Scientist: The starting design is a nanobody against a YCII-related domain-containing protein from Pezizomycotina.

Target: MSSAAPKTEWLVMVPDKPNALQKRLEVRAKHLENITPAHKEGNVPMGGAYLAEPPKEGETPKMLGSAMVFLASSKEEVVERLRGDIYTTSGVWDVDNAQIWPFKTAIRSGL

Starting binder: EVQLVESGGGVVQPGGSLRLSCAASGFNFEYYAMSWVRQAPGKGPEWVSSIFDDGYTILYADSVKGRFTISRDNSKNTLYLQMNSLRPEDTALYYCAKEILGSGRITGYSSQGTLVTVSS

Backbone model:
Amino acid sequence: MSSAAPKTEWLVMVPDKPNALQKRLEVRAKHLENITPAHKEGNVPMGGAYLAEPPKEGETPKMLGSAMVFLASSKEEVVERLRGDIYTTSGVWDVDNAQIWPFKTAIRSGL
Amino acid sequence: EVQLVESGGGVVQPGGSLRLSCAASGFNFEYYAMSWVRQAPGKGPEWVSSIFDDGYTILYADSVKGRFTISRDNSKNTLYLQMNSLRPEDTALYYCAKEILGSGRITGYSSQGTLVTVSS
Repeated sequence: MSSAAPKTEWLVMVPDKPNALQKRLEVRAKHLENITPAHKEGNVPMGGAYLAEPPKEGETPKMLGSAMVFLASSKEEVVERLRGDIYTTSGVWDVDNAQIWPFKTAIRSGL
Repeated sequence: EVQLVESGGGVVQPGGSLRLSCAASGFNFEYYAMSWVRQAPGKGPEWVSSIFDDGYTILYADSVKGRFTISRDNSKNTLYLQMNSLRPEDTALYYCAKEILGSGRITGYSSQGTLVTVSS
């Protein structure tokens, strides 16, 4: 099936709601399971958590939200994907305060 | 069905070392934080250590810091605990578990565990 409009890159930073860290940790594995097919298809080429500070050995990272690159046909499609994510439906992501920008990758290394 | 099978326990003198293994199946191991929990005779479960799916985000109970090292190999679905400088109070049945990191909440236990006995 073909898309009606071409997909472009979107840079997304979505903050967590206040006091969401525990819930984020509870559902993180399911979130990764759900997003990995889109990543393998190339529709989510990058994703991770941004932190309040660099990680410290022996401490849970102080996650503040997620940063991702999506391939999508519109900003509205990006918002739909964010709102449908288990992080949103479980009360982790604050999608109303997400920053969403059209994006053009110039350089990227693998992990 | 989730299965967690521990091995590597045994009897050792104080100051000795043991390496525990936990073979996991029935779930996407690579996406889960994993934990070691122990239960000494006549006591409740005690969290020992946890490791994130990334293999680098690691937490230890104060009682084992500096002596125990948790690790994982996602390609083999296996969790490890290297136990050095063992003390009699480390005597316990050791279980691996799926856990929410930093929460103490265990979402799945093995039914067996592996026994570690530290005696002089």

Numbering is sequential along each chain, without an antibody scheme, and all mutations are in the binder. How does it sit on the target?

Colleague: It has no reliable placement. All structures and binding outcomes here come from a prediction model, not from measurement.

Scientist: What happens with D53T, L59M, S103F and R105K?

Colleague: The original residues have no dependable contacts, and the variant is predicted to bind more weakly than the start. It also lacks a clear pose, so contacts cannot explain why.

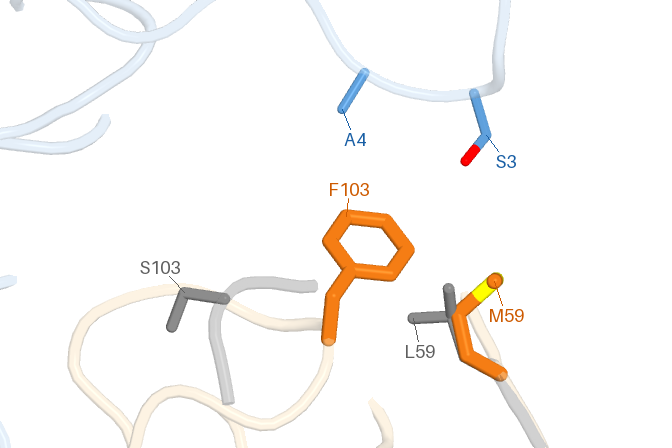
L59M and S103F near target S3 and A4, with the old binder laid onto the new pose, old side chains gray, new ones orange and target residues blue. The close-ups each come from a single predicted structure, whose polar contacts are dashed; some don't hold up in repeat predictions, and the text doesn't count them.

Scientist: And Y31A, Y32F, D53E and I100F?

Colleague: Again there are no established contacts to lose. Predicted binding is weaker and the placement stays uncertain, so the start remains the current lead.

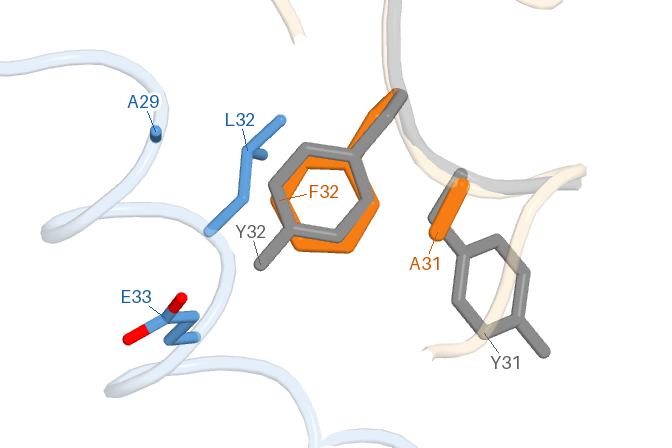
Y31A and Y32F near target A29, L32 and E33, with the old binder laid onto the new pose.

Scientist: What about F52W alone?

Colleague: The phenylalanine has no assignable partners. This variant is predicted to bind more tightly and becomes the current lead. A defined pose appears, with W52 against the target's helical L25 and R28 and its loop residues T60, P61 and M63. The larger ring probably bridges helix and loop better than phenylalanine can.

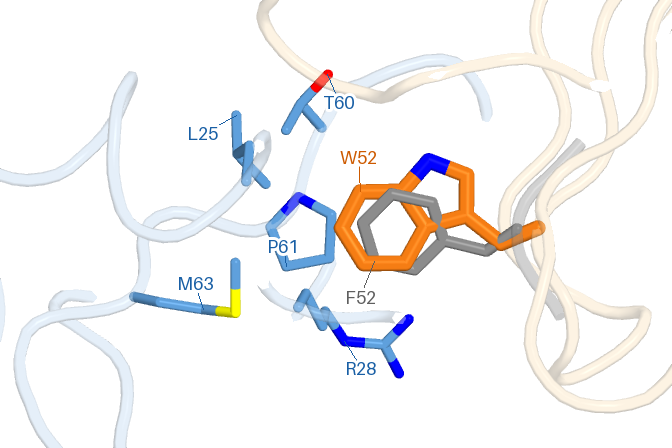
F52W with target L25, R28, T60, P61 and M63.

Scientist: What does W52E do at that same position?

Colleague: It replaces the ring spanning helix and loop, and the variant is predicted to bind far more weakly. The pose is no longer reliable. Glutamate could in principle pair with target R28, but it probably cannot replace that broad packing surface.

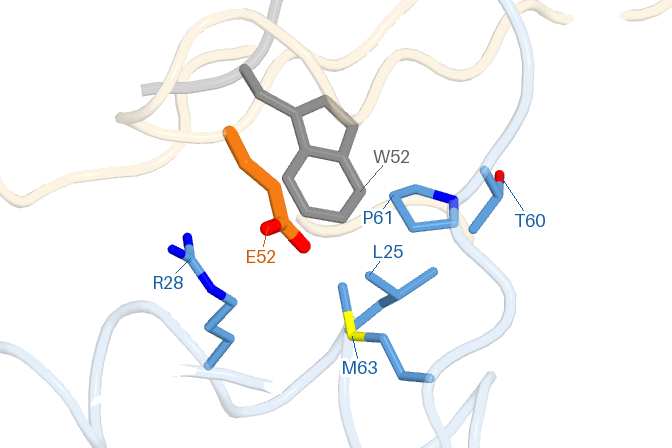
W52E with target L25, R28, T60, P61 and M63.

Scientist: Back on the current lead, how do Y31N, T57E and L101V fare?

Colleague: Binder Y31 rests on target L32, E33 and T36, hydrogen-bonding to T36. T57 meets target P61, and L101 grazes target L25. Predicted binding is much weaker, with no settled pose. Losing the aromatic ring or putting a charge beside proline could be responsible.

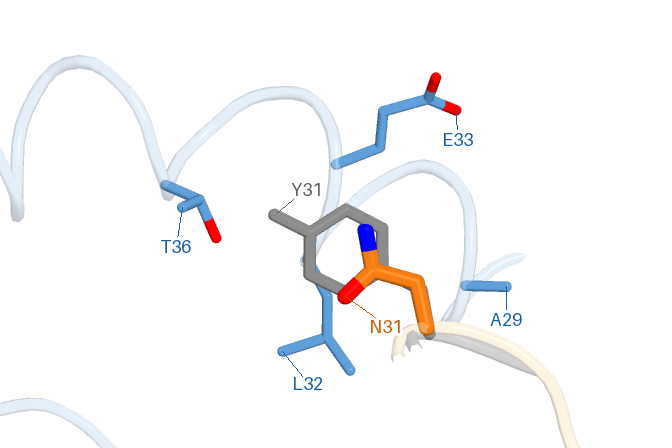
Y31N near target A29, L32, E33 and T36, with the variant laid onto the earlier pose.

Scientist: And Y31L, W52E and G102Q?

Colleague: These alter both of those aromatic contacts, plus G102, whose backbone hydrogen-bonds to target Q22. The variant is predicted to bind far more weakly and cannot be placed reliably. W52E alone has that effect, so we learn little about the others.

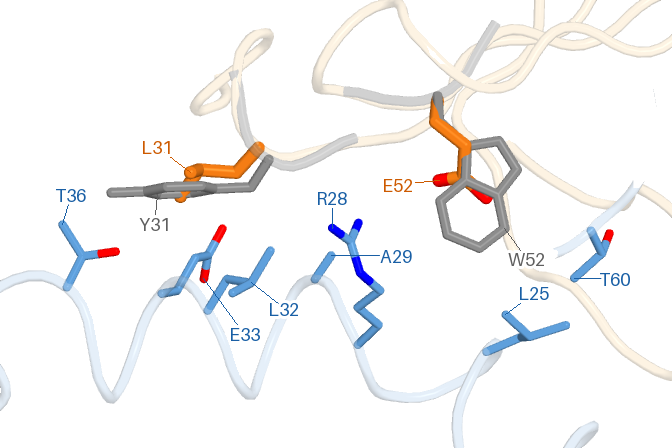
W52E and Y31L with target L25, R28, A29, L32, E33, T36 and T60.

Scientist: What about G102H by itself?

Colleague: Glycine supplies that backbone bond to target Q22. Predicted binding is about the same, and the current lead stays. Histidine makes no lasting contact, which suggests the bond is dispensable.

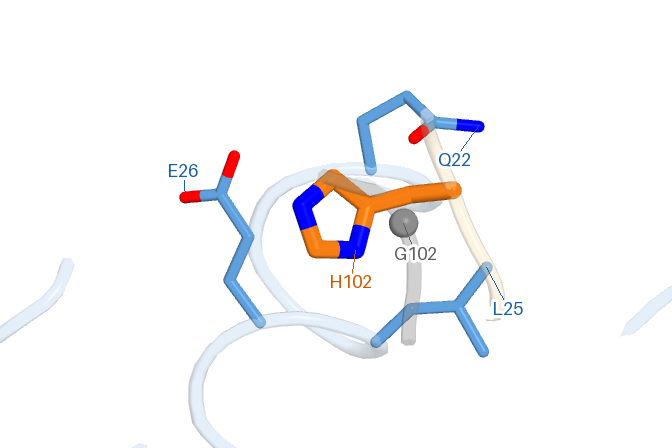
G102H with target Q22, L25 and E26.

Scientist: And next door, S103Y?

Colleague: Serine only brushes target E26. The variant is predicted to bind about as tightly and is not kept. Tyrosine finds no steady partner, and binder G102 loses its bond to target Q22, again apparently at little cost.

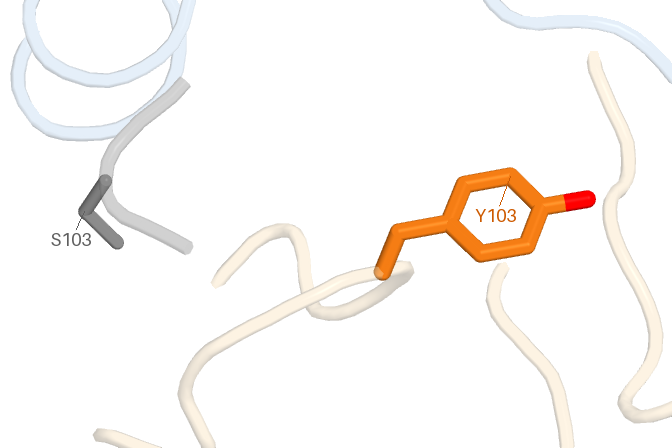
S103Y, with the old binder laid onto the new pose and no target residue close enough to draw.

Scientist: What does Y31K do?

Colleague: It replaces the ring lying along target L32, E33 and T36. Binding is predicted to be far weaker, and the pose becomes uncertain. Although target E33 is acidic, this patch seems to need a flat packing surface more than a positive charge.

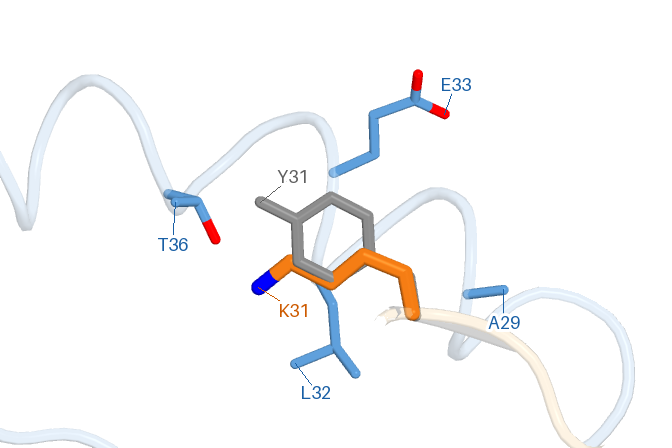
Y31K near target A29, L32, E33 and T36, with the variant laid onto the earlier pose.

Scientist: How about Y31F, D53G and L59A?

Colleague: Besides Y31's helix contacts, binder D53 forms a salt bridge with target R28, and binder L59 skims target G58 and T60. The variant is predicted to bind much more weakly, with no dependable placement. Phenylalanine keeps the ring, so removing the salt bridge is a plausible cause, though it is not isolated.

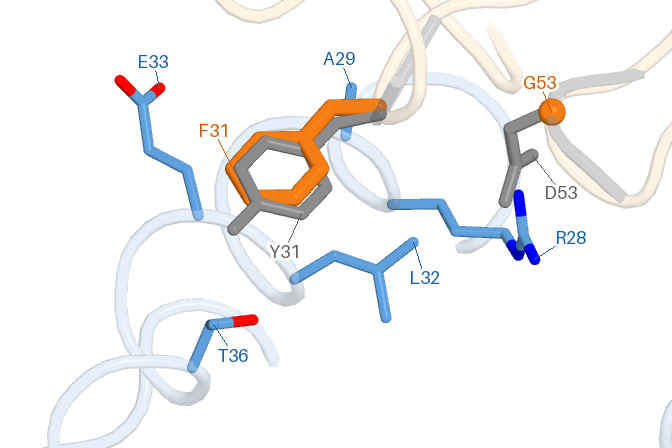
Y31F and D53G near target R28, A29, L32, E33 and T36, with the variant laid onto the earlier pose.

Scientist: And Y32E, L59D, I100V and G102K?

Colleague: Binder Y32 sits against target A29, L59 skims the target loop, I100 has no steady partner, and G102 bonds to target Q22. Far weaker binding is predicted, without a clear pose. Swapping packing side chains for acids near an already acidic surface may contribute.

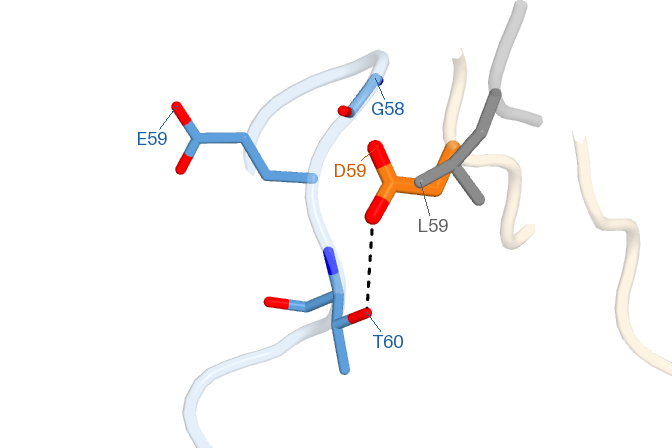
L59D with target G58, E59 and T60.

Scientist: What about D53S, L59N and S103F?

Colleague: D53 pairs with target R28, while L59 and S103 make only glancing contacts. This variant is also predicted to bind far more weakly, and its placement is unresolved. Suspicion again falls on the salt bridge, although binder L59 changes alongside D53 each time.

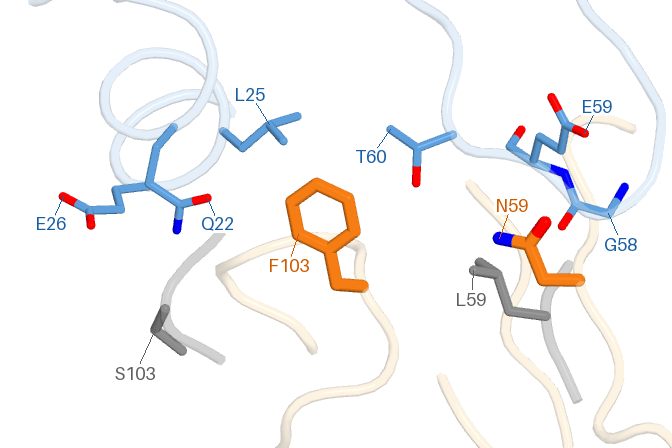
L59N and S103F with target Q22, L25, E26, G58, E59 and T60.

Scientist: How do Y31F, A33I, I58K and R105Q fare?

Colleague: Y31 lies on the target helix and I58 grazes target G58, while A33 and R105 have no steady contacts. The variant is predicted to bind more tightly, so all four join W52 in the current lead.

F31 gives up the hydrogen bond but covers target A29 as well as L32, E33 and T36. I33 lightly touches target L25 and R28, K58 still grazes target G58, and Q105 has no stable partner. Elsewhere, binder L101 settles against target Q22 and E26, while G102 loses its bond. Better packing along the helix may explain the gain, but no single mutation can take credit.

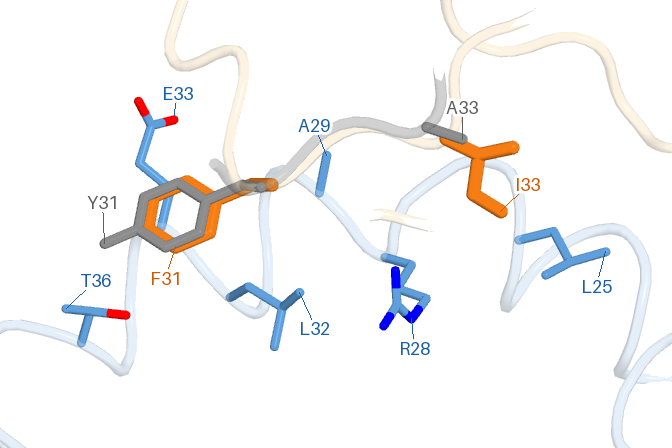
Y31F and A33I with target L25, R28, A29, L32, E33 and T36.

Scientist: From there, what about N28Y, W52I, T57H and L101N?

Colleague: Binder N28 hydrogen-bonds to target E33, W52 spans helix and loop, T57 meets target P61, and L101 lies against target Q22 and E26. Predicted binding is much weaker, with no trustworthy pose. Losing tryptophan is a likely contributor, given how phenylalanine and glutamate fare there.

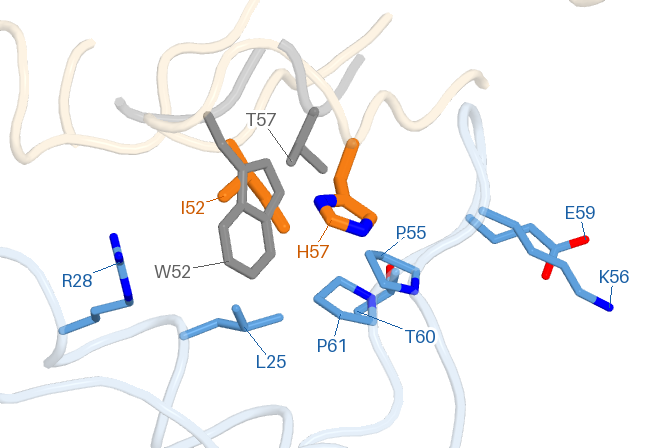
W52I and T57H with target L25, R28, P55, K56, E59, T60 and P61.

Scientist: And F31Y, L59F and E99D?

Colleague: F31 covers its helix patch, binder L59 now rests on target G58 and E59, and E99 has no steady contact. The variant is predicted to bind more weakly and is set aside. Y31 touches the same residues without regaining its hydrogen bond, and F59 adds target T60. However, binder L101 loses its packing on target Q22 and E26, so the cost may be indirect.

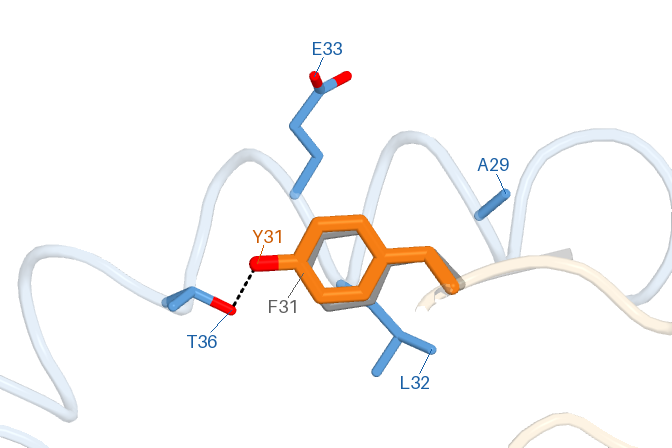
F31Y with target A29, L32, E33 and T36.

Scientist: What happens with L101Y, S103P and T107K?

Colleague: In the current lead, L101 contacts target Q22 and E26, while S103 and T107 have no steady partners. The variant is predicted to bind more tightly, and all three are kept. Y101 lies against target L25 and E26, K107 forms a salt bridge with target E26, and P103 makes no lasting contact. The ring and charge pair may secure this end of the helix, and proline may stiffen the binder's loop, but their effects cannot be separated.

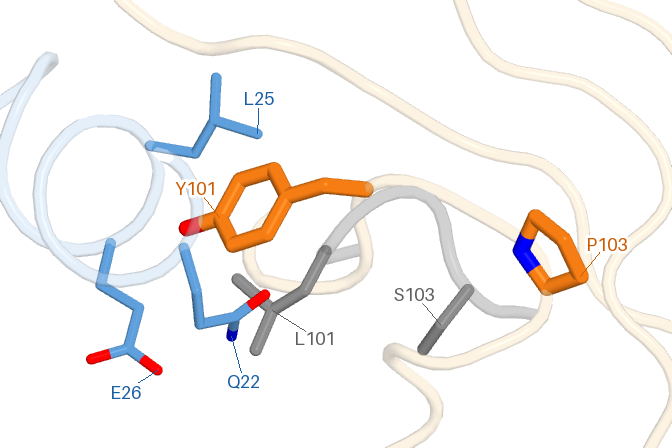
L101Y and S103P with target Q22, L25 and E26.

Scientist: Which design is best overall?

Colleague: That one, carrying Y31F, A33I, F52W, I58K, L101Y, S103P, R105Q and T107K. It is predicted to bind far more tightly than the start, with moderate confidence in the interface.

Final binder: EVQLVESGGGVVQPGGSLRLSCAASGFNFEFYIMSWVRQAPGKGPEWVSSIWDDGYTKLYADSVKGRFTISRDNSKNTLYLQMNSLRPEDTALYYCAKEIYGPGQIKGYSSQGTLVTVSS

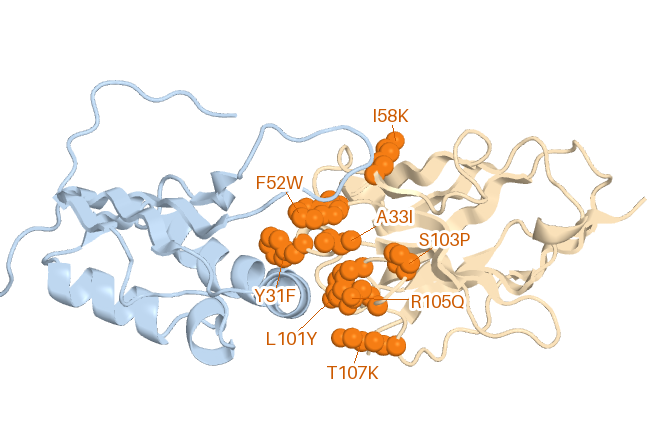
The final complex, with the target pale blue, the binder pale orange and side chains that differ from the start as orange spheres.

Scientist: So what does this target want from a binder?

Colleague: The predictions favor aromatic packing along its helix. The clearest cases are tryptophan at binder position 52, bridging to the target loop, and a ring at 31, over target A29, L32, E33 and T36. Binder Y32 and Y101 extend that surface, while T57 and L59 rest on the loop.

Around this core they favor matched polar groups, though none is tested alone: binder D53 with target R28, K107 with target E26, and hydrogen bonds from N28 to target E33 and Q105 to target Q22. Larger side chains at binder 102 or 103 bring no gain alone. The predictions argue against glutamate at 52, lysine at 31, and combinations that strip away the acid at 53 or put acids at 32, 57 or 59.